Substitutions in a minibinder against a Streptomyces lipoprotein

Target, a Streptomyces lipoprotein: MSATAIRRTVLAASAVSLALLATACGGGEQGGEDKGATGGSKSEKPAAKALTAAELEKLVVAKGDVEGHEITKPGKADVFDPGAVSVEKAECEPVGQVLSALPASKPASSVQRLVVQKPEAAKKDMPSMEELAEMTEEEAQQATLDSLDITKTMTSLWSYEGDGAEQTLAALREAGKKCAGGFSMTIDGEKQQVGKVSEEKLSAGEDAVAWTVATKQDGTPGETKVVVFRQGTTLAGFSSFNIAAVTRGEAFEQPTAVIEAQAAKLG

Starting binder: MDEDEEEEEEEEEIEKILKKFEKVLEKIEEKLKGLTFPWQLANIKPEIKEKEDKIFELIEKLRYFRRRRRRRR

Structure prediction before any mutation:
Amino acid sequence: MSATAIRRTVLAASAVSLALLATACGGGEQGGEDKGATGGSKSEKPAAKALTAAELEKLVVAKGDVEGHEITKPGKADVFDPGAVSVEKAECEPVGQVLSALPASKPASSVQRLVVQKPEAAKKDMPSMEELAEMTEEEAQQATLDSLDITKTMTSLWSYEGDGAEQTLAALREAGKKCAGGFSMTIDGEKQQVGKVSEEKLSAGEDAVAWTVATKQDGTPGETKVVVFRQGTTLAGFSSFNIAAVTRGEAFEQPTAVIEAQAAKLG
Amino acid sequence: MDEDEEEEEEEEEIEKILKKFEKVLEKIEEKLKGLTFPWQLANIKPEIKEKEDKIFELIEKLRYFRRRRRRRR
Repeated sequence: MSATAIRRTVLAASAVSLALLATACGGGEQGGEDKGATGGSKSEKPAAKALTAAELEKLVVAKGDVEGHEITKPGKADVFDPGAVSVEKAECEPVGQVLSALPASKPASSVQRLVVQKPEAAKKDMPSMEELAEMTEEEAQQATLDSLDITKTMTSLWSYEGDGAEQTLAALREAGKKCAGGFSMTIDGEKQQVGKVSEEKLSAGEDAVAWTVATKQDGTPGETKVVVFRQGTTLAGFSSFNIAAVTRGEAFEQPTAVIEAQAAKLG
Repeated sequence: MDEDEEEEEEEEEIEKILKKFEKVLEKIEEKLKGLTFPWQLANIKPEIKEKEDKIFELIEKLRYFRRRRRRRR
């Protein structure tokens, strides 16, 4: 094994050459290794860079980007501190995080917007006295539910260094499968029961997962729609619910207009 | 005379309808306590309150009309 003897001989020779020959032209260390040896930097693929917060602000959906939708910055009450969510089964934590509009892994940068879609019925004032007089009780009940047919979506961009977005999305996909039967979580000290995580087919960006997440209630599920898609180093996350659908015990549509608009801005 | 009785019956029916609206809003809040994630609840409360405020205004208008009709008598 000449490796040890070579290292000792090299150390003895490099003690002489390091002092005089090897370091004479800029030190034995190539600062940045970019001097005339561009082949070295050319032979390695640059690591993918996260978008900055300023870049994300330009790319996140904004007022006017989605017809029929109001888009605002979320208030303090609309968001959780990163430590506010605790999931009993560690393997389900990524699902609980994105369901709560939190990143499944710590990003280099992030931005959020609250997106509200209201139907025409939800924008109208209550019926006039004359209109109410002509309504049956069933019609009045249906009109109330129609006025609450409001979909709210927390829209997030999370950007990562290197392959962090790819790794995070893969972890989300795996967690969704492992946790399809449900799990318990705690949010701000309040216990919540996730009943079922059902995968949906949805295409957005370069890769996507989409779920319907049900909470457990006496035969009538509350539903939350979750989508996370990747574009480059960035994940776009969407957590949506519809107020009237909860009351009716009914499904509601994915916020495809929001998702498509966000994908177009990123792409 | 029959006109006054008919108006009172319509107003009672309208108030009944308005209280039905209130009951639907109460059901929504009750379901949300068992279903919601806290960020969802914070986003739902303003929508419910807006509807409750509108219902309260209509009930007060109805009560004003009842008082006005009594003075007419």

All structures and binding outcomes here are computed predictions, with nothing measured experimentally.

Trial 1. W39L with K51W is predicted to be neutral, so the parent sequence stays. Binder Trp39 lies against target Phe80, Ser100, Met154, Ser239 and Phe241, whereas the smaller leucine keeps only Phe80. Binder position 51 trades target Ser147 and Leu148 for Thr144. The pose shifts, and new contacts from the first helix may offset the losses.

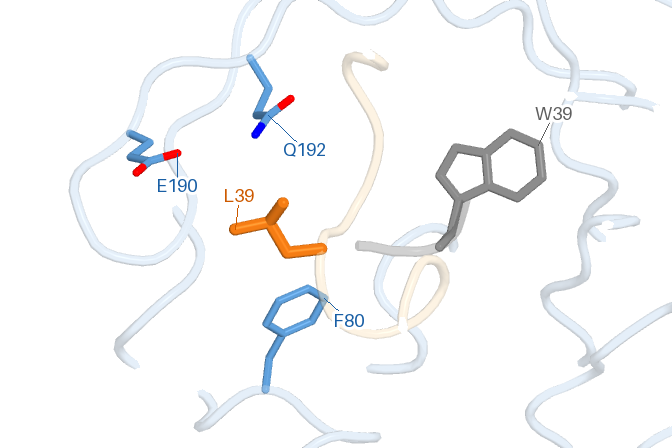
W39L near target Phe80, Glu190 and Gln192, with the old side chain gray, the new one orange and target residues blue. In every panel, a dashed line is a polar contact in that particular model; the text counts only contacts that most of the models share.

Trial 2. I17V is predicted to be harmless but brings no gain, and is not kept. Binder Ile17 rests on target Leu132 and Met135, which the shorter valine only grazes. Close packing here seems dispensable.

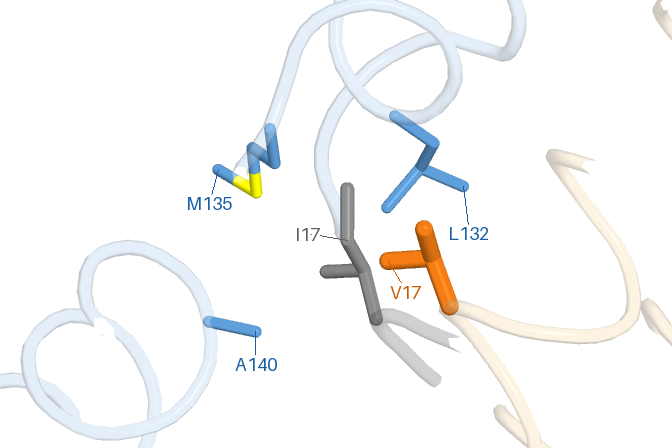
I17V beside target Leu132, Met135 and Ala140.

Trial 3. K31M plus W39Q is expected to hurt and is discarded. In the parent, binder Lys31 hydrogen-bonds to the backbone of target Thr247, and Trp39 occupies a largely hydrophobic patch. Methionine cannot donate that bond and glutamine is polar, but the variant has no reliable pose, so the cause stays uncertain.

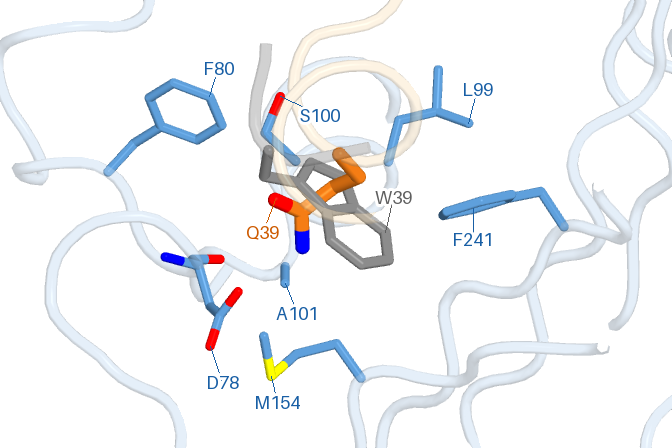
W39Q with target Asp78, Phe80, Leu99, Met154 and Phe241.

Trial 4. L62A is predicted to be beneficial and becomes the parent sequence. Leucine and alanine both touch target Met129, but the binder repositions, giving up contacts such as Trp39 with target Met154. A smaller side chain may let the second helix settle more comfortably, though the contacts do not explain the gain.

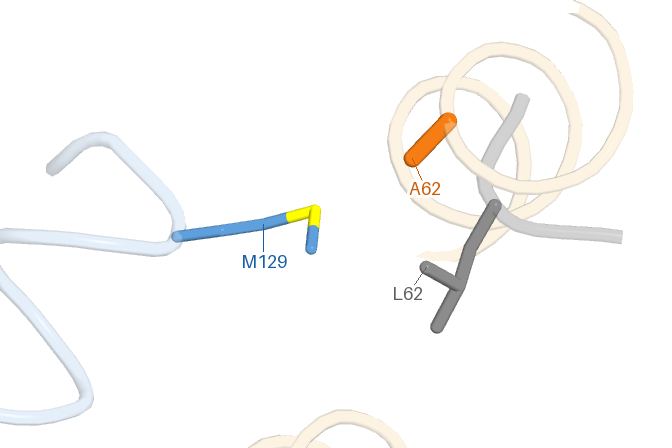
L62A next to target Met129.

Trial 5. Together, I17V and I44K are computed to be strongly unfavorable, and both are dropped. Binder Val17 preserves the contacts with target Leu132 and Ala133. Binder Ile44 sits on target Phe241 and Ile243, while lysine only brushes these and Lys152 in a shifted pose. Since I17V was neutral on the earlier parent, the likelier culprit is a positive charge placed between hydrophobic residues and another lysine.

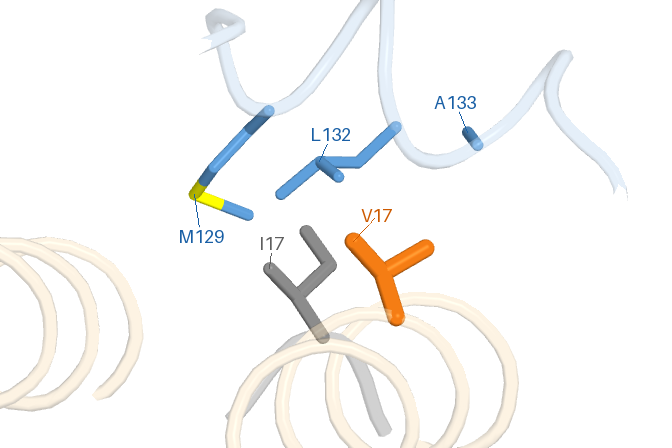
I17V with target Met129, Leu132 and Ala133.

Trial 6. F37M is predicted to be deleterious, leaving the parent unchanged. From the loop between the binder's helices, Phe37 reaches target Leu99, Gln192, Val194 and Thr215. Methionine instead meets target Phe80, which binder Trp39 loses as the pose moves. That rearrangement may matter more than the missing ring.

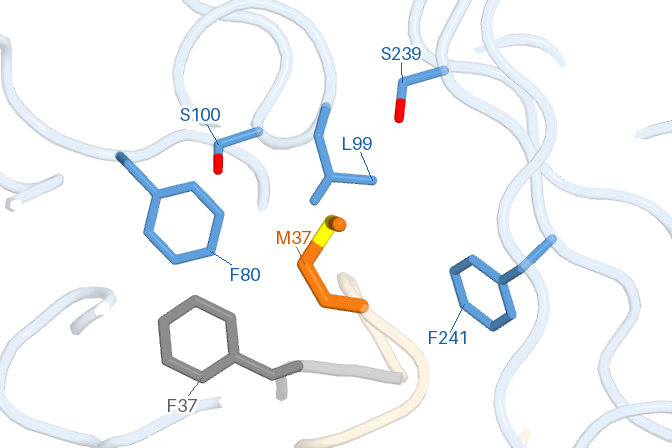
F37M among target Phe80, Leu99, Ser100, Ser239 and Phe241.

Trial 7. The pair L35V and L58N is predicted to be harmful and is not adopted. Binder Leu35 contacts target Val246, but valine ends up at target Lys152 and Phe241, a substantial displacement. Binder position 58 swaps a faint contact with target Met129 for one with Leu132. Valine's weaker helix preference or asparagine's polarity could be responsible.

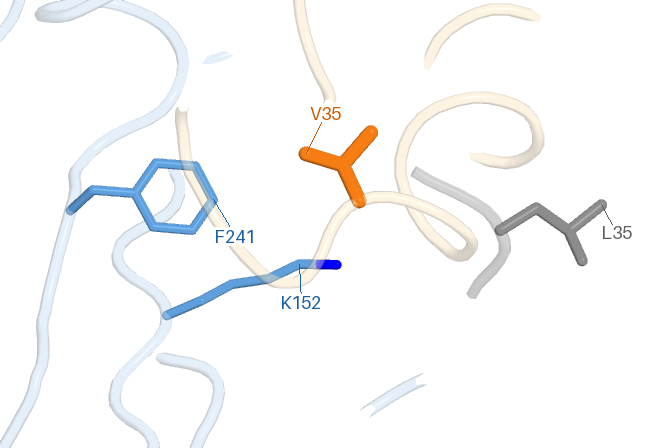
L35V near target Lys152 and Phe241.

Trial 8. E47A is computed to be unfavorable, so the glutamate stays. Binder Glu47 forms a salt bridge with target Lys152 and leans on Ile243. Alanine only skims target Leu148 and Ile243, losing both the charge pair and the packing, and probably leaving a gap.

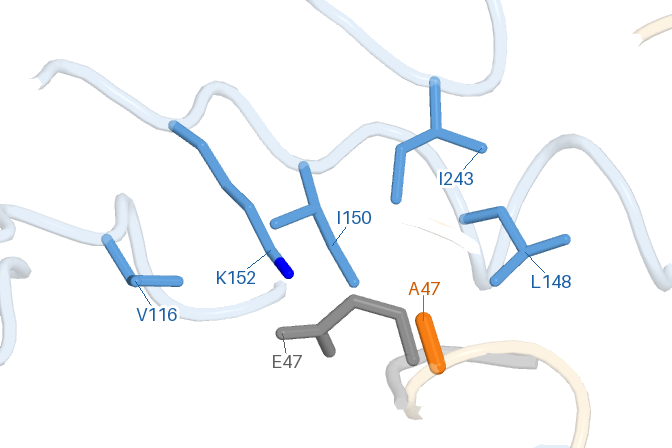
E47A with target Val116, Leu148, Ile150, Lys152 and Ile243.

Trial 9. T36Y is predicted to be neutral and is not carried forward. Binder Thr36 hardly reaches target Gln192 and Val246, whereas tyrosine spreads over Met185, Gln192, Gln193, Val194 and Thr215. Extra contact from this loop does not necessarily improve predicted binding.

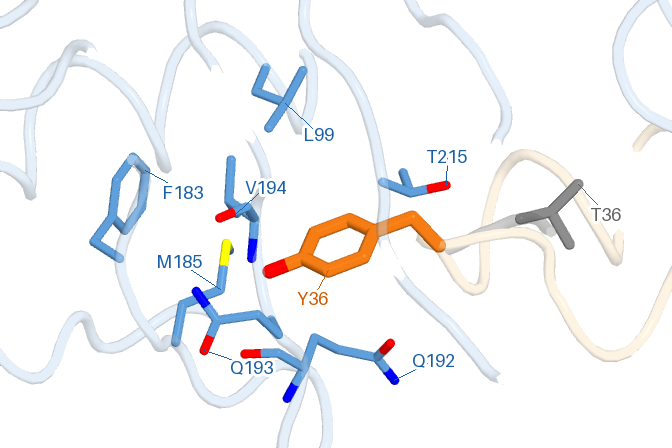
T36Y with target Met185, Gln192, Gln193, Val194 and Thr215.

Trial 10. Combining L32V with T36I is expected to neither help nor hurt, and the parent stands. Binder position 32 keeps target Thr247 but lets go of Val246, which the new Ile36 now touches. One hydrophobic contact may simply replace the other.

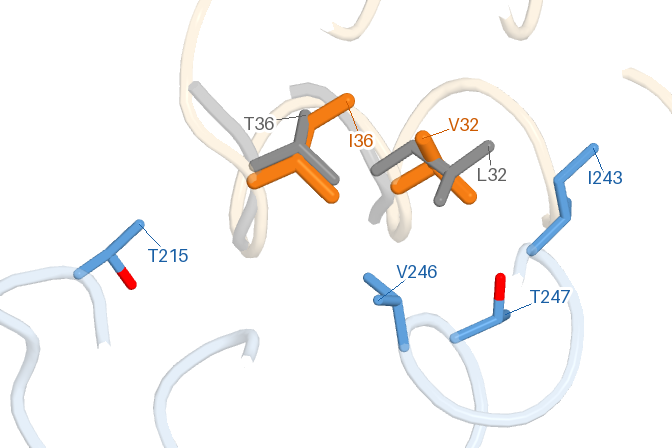
L32V and T36I with target Thr215, Ile243, Val246 and Thr247.

Trial 11. I44T with L58I is computed to be favorable, and both enter the parent sequence. Binder Thr44, branched like isoleucine and uncharged, stays on target Phe241 and Ile243. Binder Leu58 scarcely meets target Met129, while isoleucine nestles against Met126, Met129 and Leu132. Binder Glu50 also gains a salt bridge to target Lys118. Better hydrophobic packing is a plausible explanation, but neither substitution is tested alone.

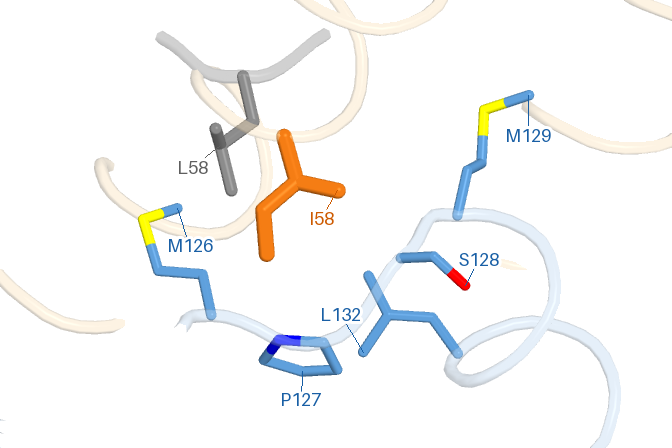
L58I with target Met126, Pro127, Ser128, Met129 and Leu132.

Trial 12. P38N and I59R together are expected to hurt and are set aside. Binder Asn38 keeps the proline's contact with target Gln192, adding a backbone hydrogen bond there and a contact with Glu190. Binder Ile59 touches target Met129, but arginine finds no stable partner, and binder Lys20 and Phe21 leave target Ala140. Losing hydrophobic contact or proline's rigidity may outweigh the new bond.

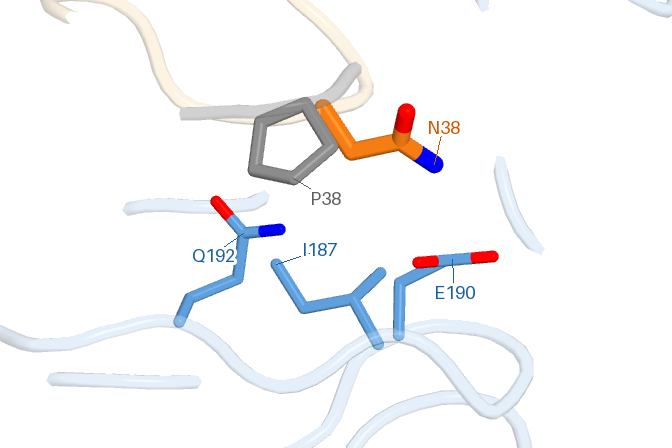
P38N near target Ile187, Glu190 and Gln192.

Trial 13. K31L plus A62Y is predicted to be strongly deleterious, so the parent is retained. Binder Leu31 loses the lysine's hydrogen bond to the backbone of target Thr247, and Tyr62 fails to hold the alanine's contact with target Met129. The pose shifts, breaking the salt bridge between binder Lys27 and target Glu137. Trouble from bulk at 62 would fit trial 4, but the two effects cannot be separated.

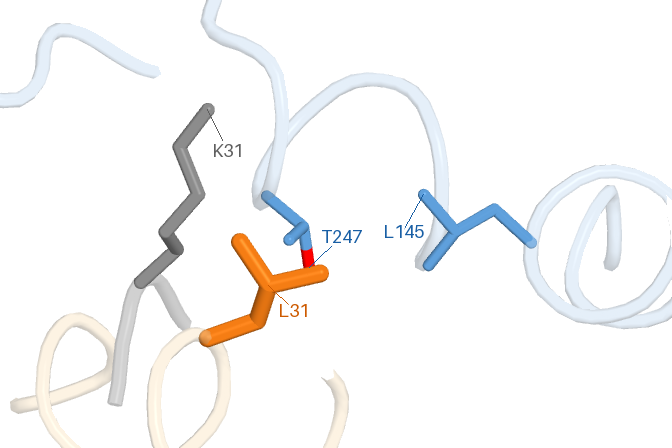
K31L beside target Leu145 and Thr247.

Trial 14. E47L is predicted to be neutral and is not taken up. Binder Leu47 gives up the salt bridge to target Lys152, yet still lies against Ile150, Lys152 and Ile243 and adds Val116. Compared with alanine in trial 8, this suggests that hydrophobic packing can stand in for the charge pair.

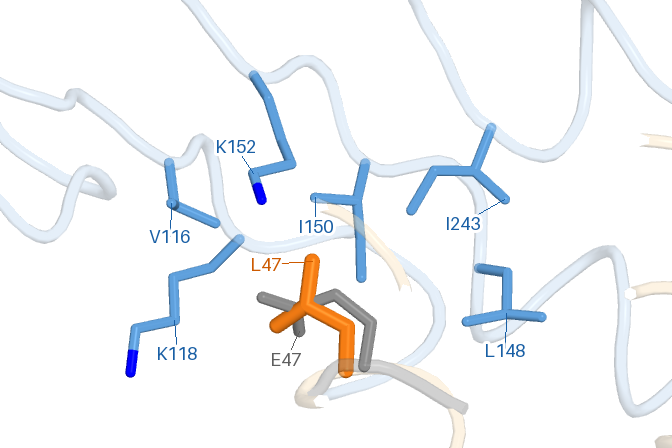
E47L with target Val116, Lys118, Ile150, Lys152 and Ile243.

Trial 15. F37N with N43S is predicted to be helpful, and both are kept. Binder Asn37 exchanges the ring's contacts with target Leu99, Gln192, Val194 and Thr215 for Ile187. Binder Ser43 retains a backbone hydrogen bond to target Lys152 but leaves Phe241. Meanwhile, binder Pro38 gains target Phe80 and Ile187, and Leu35 gains Gln217. Smaller residues may let the turn seat better, though neither substitution can be credited alone.

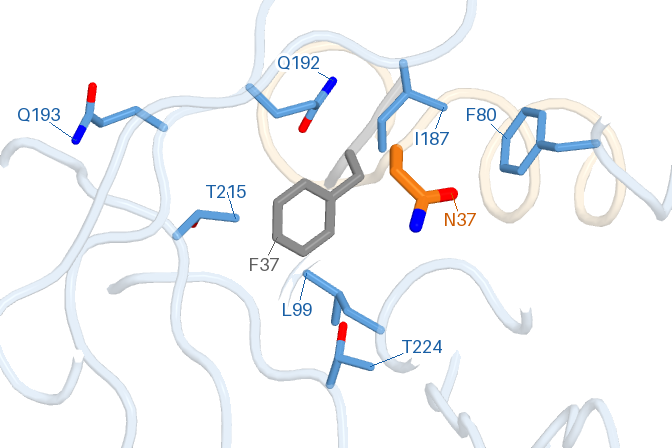
F37N with target Phe80, Leu99, Ile187, Gln192 and Thr215.

The best design overall comes from trial 15 and carries F37N, N43S, I44T, L58I and L62A. It is predicted to bind far better than the start, with a confidently modelled interface.

Final binder: MDEDEEEEEEEEEIEKILKKFEKVLEKIEEKLKGLTNPWQLASTKPEIKEKEDKIFEIIEKARYFRRRRRRRR

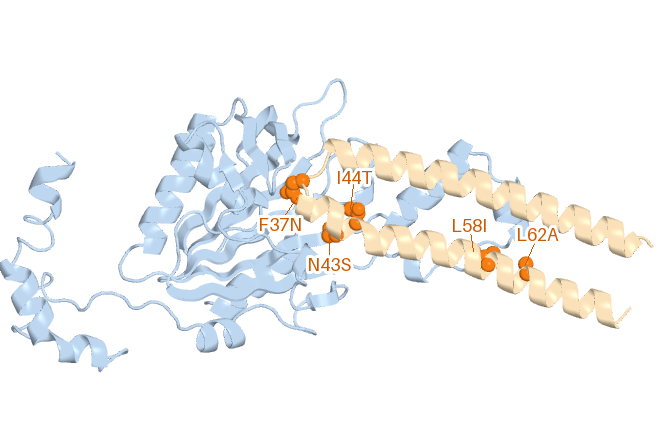
The final complex, with the target pale blue, the binder pale orange and side chains that differ from the start as orange spheres.

The predictions favor hydrophobic coverage of the target's Met126, Met129 and Leu132 region, supplied by binder Ile17, Phe21, Ile55, Ile58 and Ile59, with a small residue at 62. Binder Val24 and Ile28 continue along the target helix around Thr144, while Lys23 and Lys27 pair with target Glu137.

Near the turn, binder Leu35 covers target Val246, and Pro38 and Trp39 meet target Phe80, although leucine at 39 is tolerated alongside K51W. Asn37 and Ser43 are favored as a pair. Position 44 suits a compact, uncharged side chain against target Phe241 and Ile243, and position 47 needs enough reach to meet target Ile150 and Lys152, whether as glutamate or leucine.

The predictions argue against methionine at 37 and alanine at 47, and give no reward for enlarging 36. Less certainly, because these come from paired substitutions, they disfavor lysine at 44, arginine at 59, tyrosine at 62 and replacing Lys31 with a hydrophobic residue.